# Substitutions at the interface of a minibinder and an endonuclease domain-containing protein

The starting design was a helical minibinder of 65 residues that rested its first and third helices against an endonuclease domain-containing protein from Bacteroidota. All structures and changes in binding described here were computed, and none was measured.

Target sequence, possibly a single domain of the protein: MKNNQVDGYKFRRQHPINIYIADFYCHKLKLVIEIDRAYHLAEEQQVLDKERTATIEFQGLQVIRFTNEEVLLKLPEVINKIKEFITSVS

Starting binder sequence: MSPKNIKAIIKYLGIAINVLVNGGSITEEEAEEEMAEIEKEEEESEEVKQLRKQAKKVAKEILSS

This is the structural model for those sequences.
């Protein structure tokens, strides 16, 4: 049994939520993290992404999205945004 | 086309997130070992190489205290 300290969150990769598979999921935070592929160029894909987000949020989960480029080029900023979310809800 | 980058992105980001939220129970050496495993498994475009460098830096900054 582990104590809850500053650390202690578990993020699961490729976690199923409804009909979708979330890139990252943390149950304790009720948080989904999604990495948007740079290939979401068509309007049809944008509509599907909105429906995906709405479905996940209806489950009582929050969604944070980053693009491929943000992670590839600005990883420290991505990690800081995740940290800020965690501190804001803790 | 970029499926290879996407897999590497998720793996390196996953290590960085784990370091962020479990830094008290993971060492810098363990994080680097996981990154070395990714390097073996994935083709590394220049973008992925830069991501790996960023992930090592983020892990070092968080784990060095």
């Amino acid at each position: 049994m582990k104590n809850n300290q500053v650390d202690g969150y578990k993020f699961r990769r490729q976690h199923p939520i409804n009909i979708y598979i979330a890139d990252f999921y943390c149950h304790k935070l009720k948080l989904v993290i999604e990495i948007d592929r740079a290939y979401h160029l068509a309007e049809e894909q944008q509509v599907l992404d909105k429906e995906r987000t709405a479905t996940i949020e209806f489950q009582g989960l929050q969604v944070i999205r980053f693009t491929n480029e943000e992670v590839l080029l600005k990883l420290p900023e991505v990690i800081n945004k995740i940290k800020e979310f965690i501190t804001s809800v803790s | 086309m970029s499926p290879k980058n996407i897999k590497a992105i998720i793996k390196y980001l996953g290590i960085a997130i784990n370091v962020l939220v479990n830094g008290g129970s993971i060492t810098e050496e363990e994080a680097e070992e996981e990154m070395a495993e990714i390097e073996k498994e994935e083709e590394e475009s220049e973008e992925v190489k830069q991501l790996r460098k960023q992930a090592k830096k983020v892990a070092k900054e968080i784990l060095s205290s």

The interface was mainly hydrophobic. Along binder helix 1, I9 met target N68, V71 and L72, while binder I10, L13 and I17 gathered around target F24. Binder A16 and L20 lay against target I79, and binder V21 against target Y9 and F11. From helix 3, binder E47, L51, Q54 and V58 covered a patch formed by target V71, L72, L75, P76 and I79.

## I9D/L13I/L20D/G23D

When I9D/L13I/L20D/G23D was introduced, the predicted verdict for binding was severe impairment. Binder position 9 lost target N68 and V71, position 13 lost target I35, and position 20 lost target I82. Binder D23 formed a salt bridge with target K83, but the pose shifted. Placing carboxylates against hydrophobic side chains probably cost more than the ion pair returned.

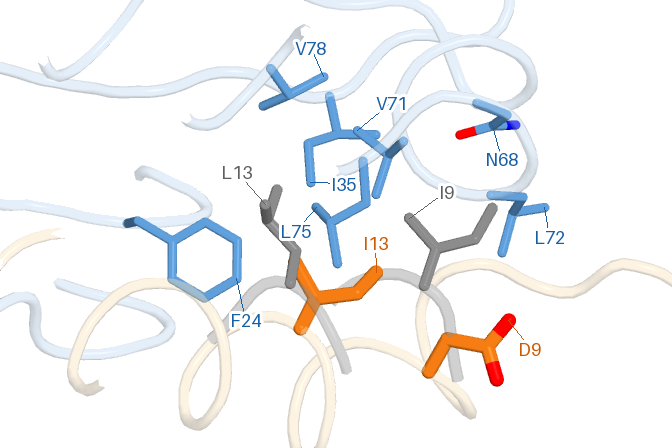
Binder L13I and I9D near target F24, I35, N68, V71 and L72, with old side chains in gray, new ones in orange and target residues in blue. These views use one predicted model apiece and draw its polar contacts as dashes; only those that persist from model to model count as bonds in the text.

## G14F/L20N

In the predictions, G14F/L20N appeared to impair binding greatly. Binder G14 had only grazed target F24, whereas binder L20 had rested on target I79, I82 and K83. The variant could not be placed reliably, so its contacts were unknown. Phenylalanine may have lacked room, and asparagine may have been too polar for the two target isoleucines.

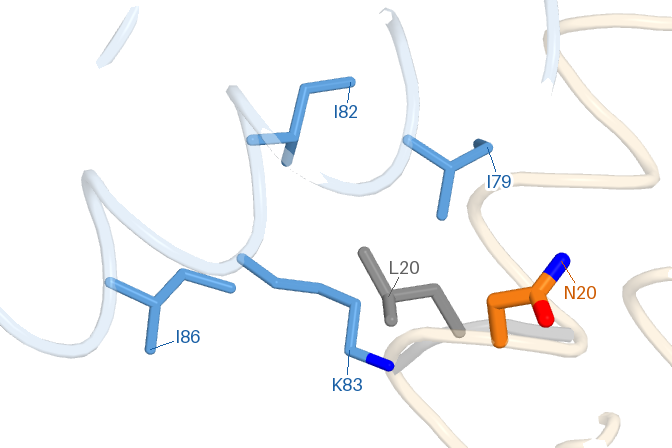
Binder L20N beside target I79, I82, K83 and I86.

## S2P/G23P/E47D/K49R

Our model suggested that S2P/G23P/E47D/K49R had little effect on recognition of the target. Binder positions 2 and 49 made no persistent contact before or after, and proline at 23 gave up only a glancing approach to target D7. The shorter binder D47 kept its charge and still reached target L72. The starting design was retained.

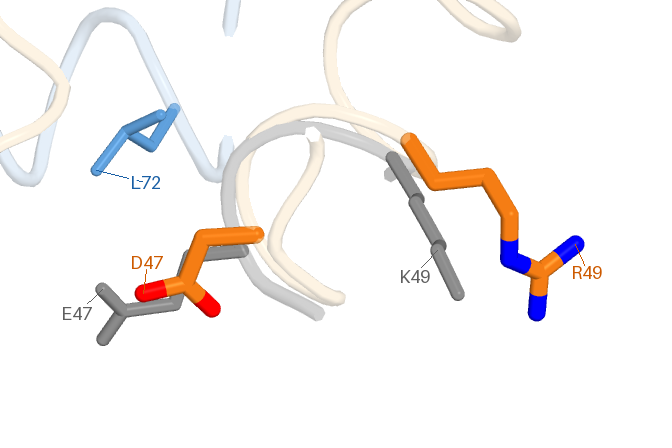
Binder E47D and K49R, shown with target L72.

## V21Y/G23Y

V21Y/G23Y was expected to weaken binding sharply. Binder V21 had fitted against target Y9 and F11, with binder G23 just reaching target D7. No dependable pose emerged with the tyrosines. Two large rings may have crowded the end of helix 1 and the loop that followed it.

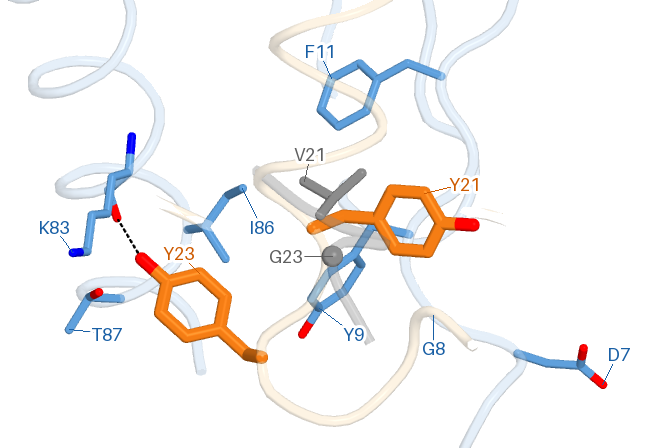
Binder V21Y and G23Y near target D7, Y9, F11, K83 and I86.

## I17W/E47F/L51I/V58L

Under I17W/E47F/L51I/V58L, the modelled interface became much weaker. Binder I17 had sat among target F11, F24 and I82, and the other three residues had covered the patch around target L72 and L75. The variant's position was uncertain. Tryptophan was plausibly too large for the isoleucine's site, although the reshaped face of helix 3 could equally have been responsible.

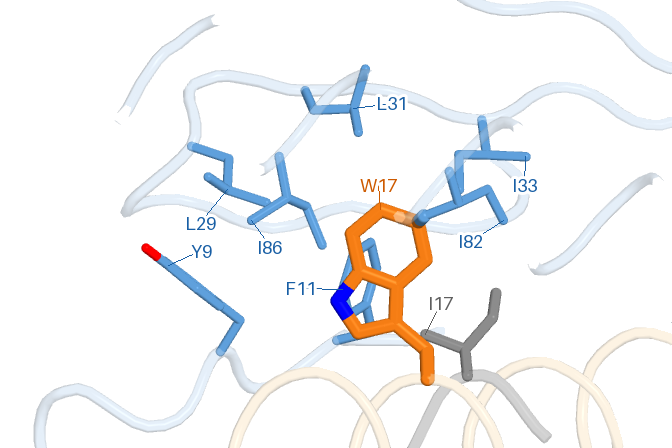
Binder I17W among target Y9, F11, I33, I82 and I86.

## L13K/I17V/G24E/E47K

Judged against the best design so far, L13K/I17V/G24E/E47K conferred greatly diminished predicted binding. Binder L13 had contacted target F24, I35 and V71, none of which could neutralize a lysine, and valine shortened the neighbouring hydrophobic contact at binder position 17. Burial of a charge was a likely cause, but there was no trustworthy pose in which to check it.

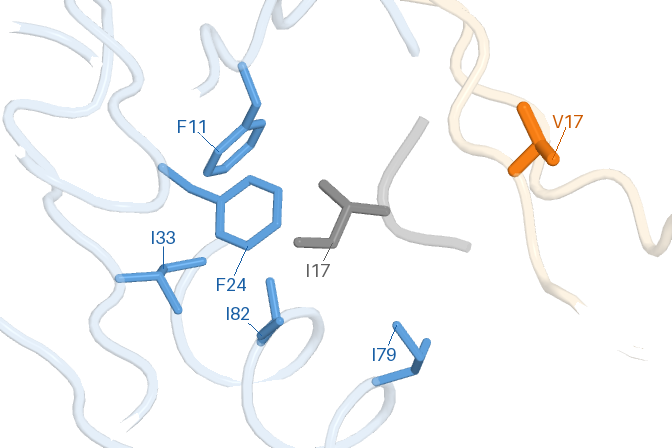
Binder I17V, with the variant laid onto the earlier design's pose, near target F11, F24, I33, I79 and I82.

## A16E/L51F

With A16E/L51F introduced, the computed verdict was a large loss of binding. The small binder A16 had faced target I79, and binder L51 had lain on target V71, L72 and L75. The variant found no well-defined placement. Glutamate presumably suited its nonpolar neighbour poorly, and the rigid phenyl ring may not have matched the space that leucine filled.

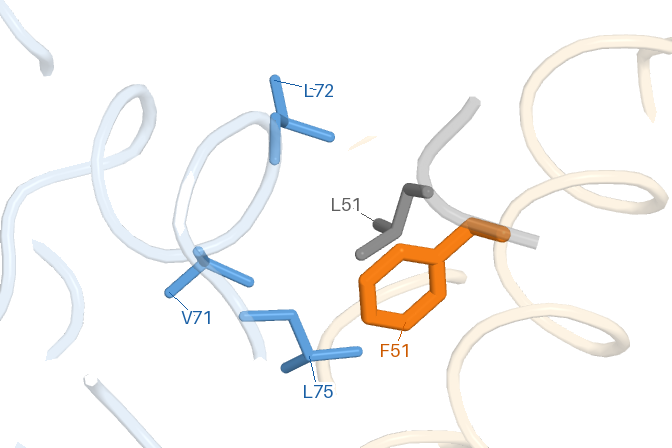
Binder L51F beside target V71, L72 and L75.

## I9V/I10K/K11M/Q54N

I9V/I10K/K11M/Q54N appeared to have almost no effect on predicted binding. Lysine at binder position 10 exchanged contact with target F24 for a salt bridge to target D23. Binder V9 kept target V71 and L72 but lost N68, and binder position 11 remained peripheral. Binder N54 touched target L75 and P76 but lacked glutamine's hydrogen bonds to the backbone of target L72 and L75. Gains and losses may have cancelled, and the variant was not carried forward.

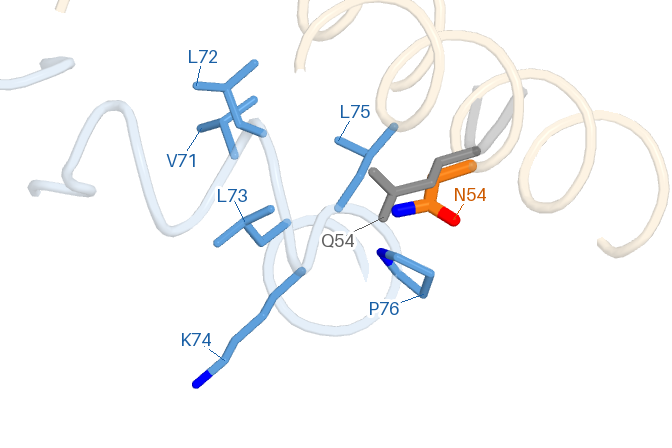
Binder Q54N beside the target segment from V71 to P76.

## I6M/G23P

Our model suggested that I6M/G23P left recognition of the target essentially unchanged. Binder position 6 traded contact with target R37 for contact with target I35, and binder P23 again had no steady partner. The start of helix 1 seemed able to accommodate either hydrophobic side chain, and the starting design remained the best so far.

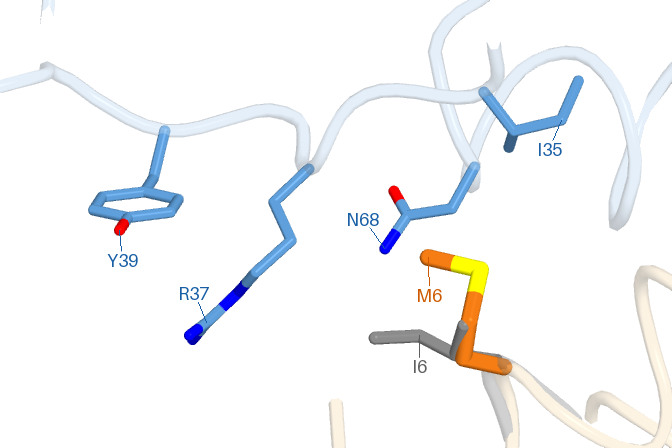
Binder I6M near target I35, R37, Y39 and N68.

## V21Q/L51M

V21Q/L51M was expected to weaken binding substantially. Both substitutions replaced branched side chains with more flexible ones, the first against target Y9 and F11 and the second against target V71, L72 and L75. The new contacts could not be assigned with confidence. A long polar amide may have fitted poorly against the aromatic pair, though methionine could also have contributed.

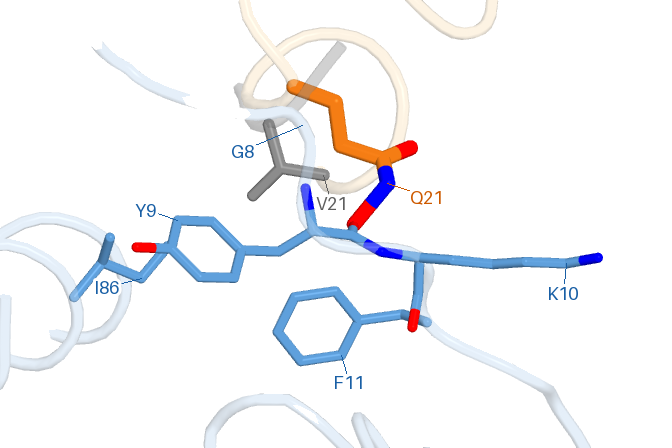
Binder V21Q near target G8, Y9, K10, F11 and I86.

## G14I/N22H/G24R/L51W

Under G14I/N22H/G24R/L51W, the interface was predicted to become far weaker. Binder G14, N22 and G24 had made only marginal contacts, whereas binder L51 had been seated on the target, and the variant lacked a reliable pose. Added bulk at position 14 or 51 was a reasonable explanation. Every variant altering either position had fared badly, although always alongside other substitutions.

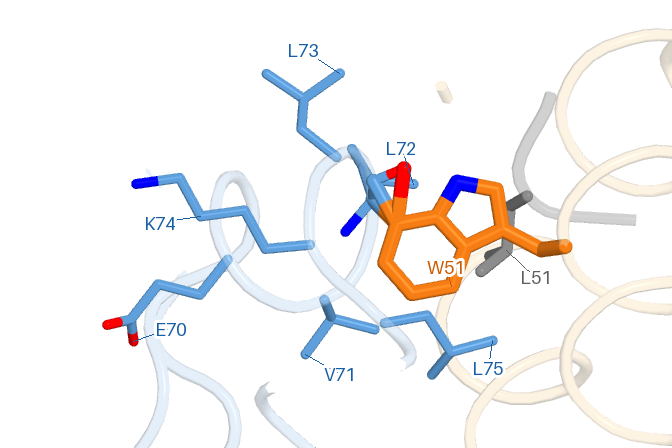
Binder L51W beside the target segment from E70 to L75.

## N22R/G24R

Judged against the best design so far, N22R/G24R conferred no appreciable change in predicted binding. Binder R22 only brushed target Y9, and binder R24 made fuller contact with target D7 than glycine had, without forming a salt bridge. The pair was not kept, but its tolerance suggested that G24R had not been the main problem in the preceding variant.

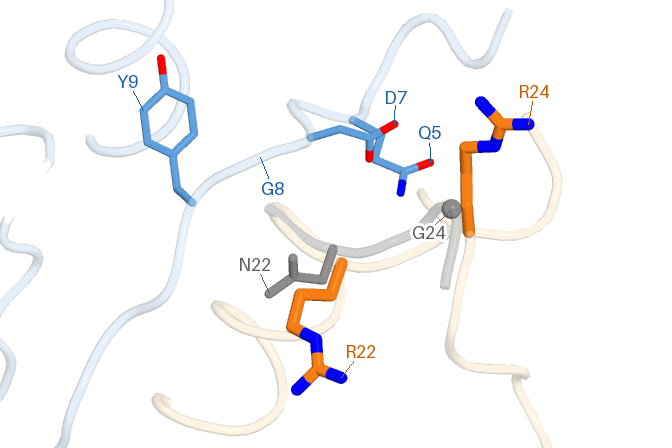
Binder G24R and N22R near target Q5, D7, G8 and Y9.

## V21Y/Q54M

When V21Y/Q54M was introduced, the predicted verdict was a major impairment of binding. Binder Y21 retained target Y9 and F11 and added I86, but the adjacent binder L20 lost target I79 and I82. Binder M54 touched target L73 and L75 yet could not reproduce glutamine's hydrogen bonds, and binder V58 lost target L75. The tyrosine may have propped helix 1 away from the surface, gaining a contact at its neighbour's expense.

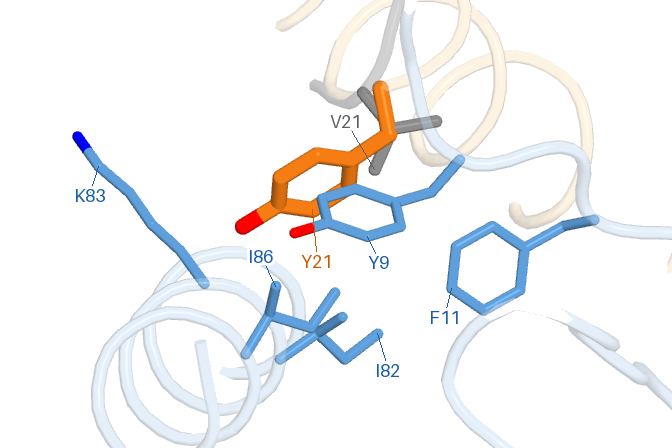
Binder V21Y among target Y9, F11, I82, K83 and I86.

## I10K/V21T

I10K/V21T appeared to improve predicted binding, and this variant became the best design so far. Binder K10 left target F24, lay against target D23 and I35, and formed a salt bridge with the aspartate. Binder T21 preserved valine's contacts with target Y9 and F11 while adding a hydrogen bond to the backbone of target Y9 and a main-chain hydrogen bond with target G8.

Threonine has nearly the shape of valine but carries a hydroxyl, which probably let it bond where the larger tyrosine and glutamine fitted poorly. I10K had already occurred in a neutral variant, hinting that V21T mattered, but neither substitution was tested alone.

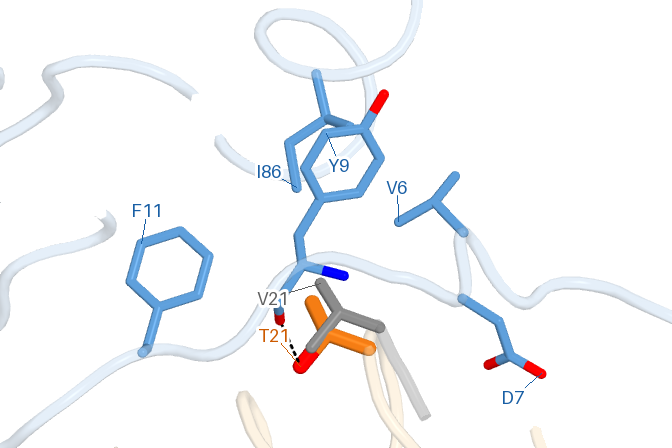
Binder V21T near target V6, D7, Y9, F11 and I86.

## N18D/G23P/G24S/Q54R

Our model suggested that N18D/G23P/G24S/Q54R, added to I10K/V21T, enhanced recognition of the target, and all four substitutions were carried forward. Binder N18 had lacked a steady partner, whereas D18 formed a salt bridge with target R13, as did binder E34 from helix 2. The two loop glycines had bonded through their backbones to target Q5 and D7. In their place, binder P23 rested on both residues and binder S24 hydrogen-bonded to target D7, while binder T21 and N22 gained bonds to the backbone of target Y9.

Binder R54 kept a hydrogen bond to the backbone of target L72 but lost target L75. Binder V58 also lost that leucine, and binder I9 lost target N68. The new polar contacts plausibly outweighed these losses, although no single substitution could be credited.

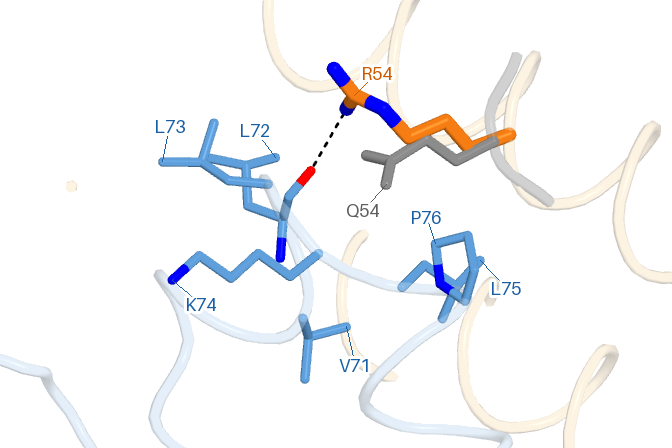
Binder Q54R beside target V71, L72, L73, K74, L75 and P76.

## A16W/I17V/L20I/S24R

A16W/I17V/L20I/S24R was expected to weaken binding greatly relative to the best design so far. Binder W16 added contact with target L75, but binder V17 lost target F24 and I82, and binder I20 lost target V6 and I82. Binder R24 gave up serine's hydrogen bond to target D7, and nearby bonds to target G8 and Y9 disappeared. Poorer reach into the hydrophobic centre may have combined with loosening of the loop.

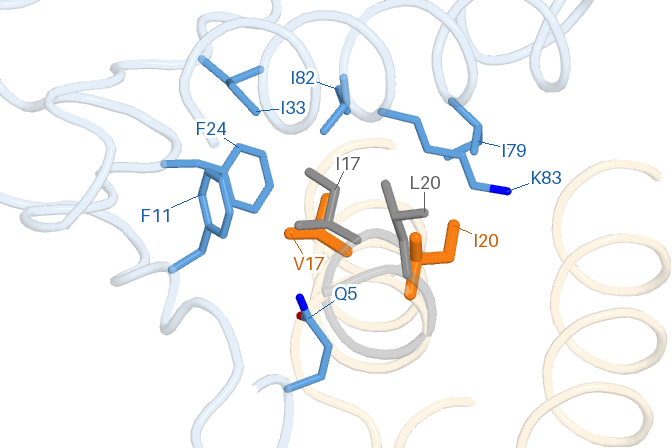
Binder L20I and I17V near target F11, F24, I79, I82 and K83.

## The final design: I10K/N18D/V21T/G23P/G24S/Q54R

The best design overall carried these six substitutions. It was predicted to bind better than the starting design, and its interface was modelled with confidence.

Final binder sequence: MSPKNIKAIKKYLGIAIDVLTNPSSITEEEAEEEMAEIEKEEEESEEVKQLRKRAKKVAKEILSS

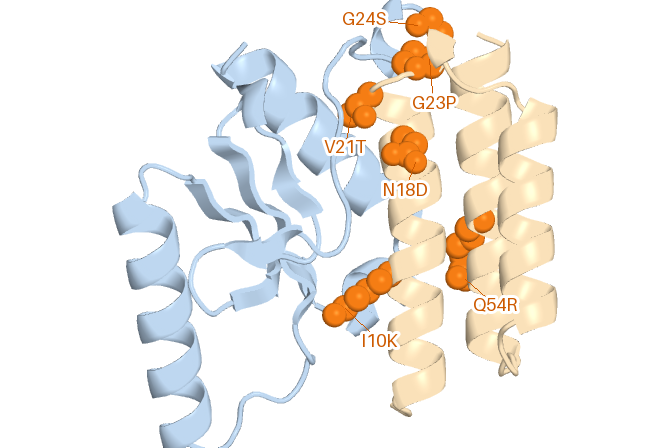
The whole final complex, with the target in pale blue, the binder in pale orange and side chains that differ from the start as orange spheres.

The predictions favored an aliphatic centre of binder L13, I17 and L20 against target F11, F24, I35, V71, I79 and I82, supported by binder L51 and V58 on helix 3. They also favored keeping binder G14 and A16 small. Because substitutions always came in groups, these preferences at individual positions remained inferences.

Around that centre, the favored side chains were polar and matched to nearby partners: lysine at binder position 10 for target D23, aspartate at 18 for target R13, a compact threonine at 21 for the backbone of target Y9, and serine at 24 for target D7. Binder positions 6, 22 and 54 tolerated some variation, and position 23 accepted proline. The predictions disfavored variants that put charged or polar groups at binder positions 13, 16 or 20, added bulk at 14, 16 or 21, or changed the size or shape of binder I17, L20 or L51.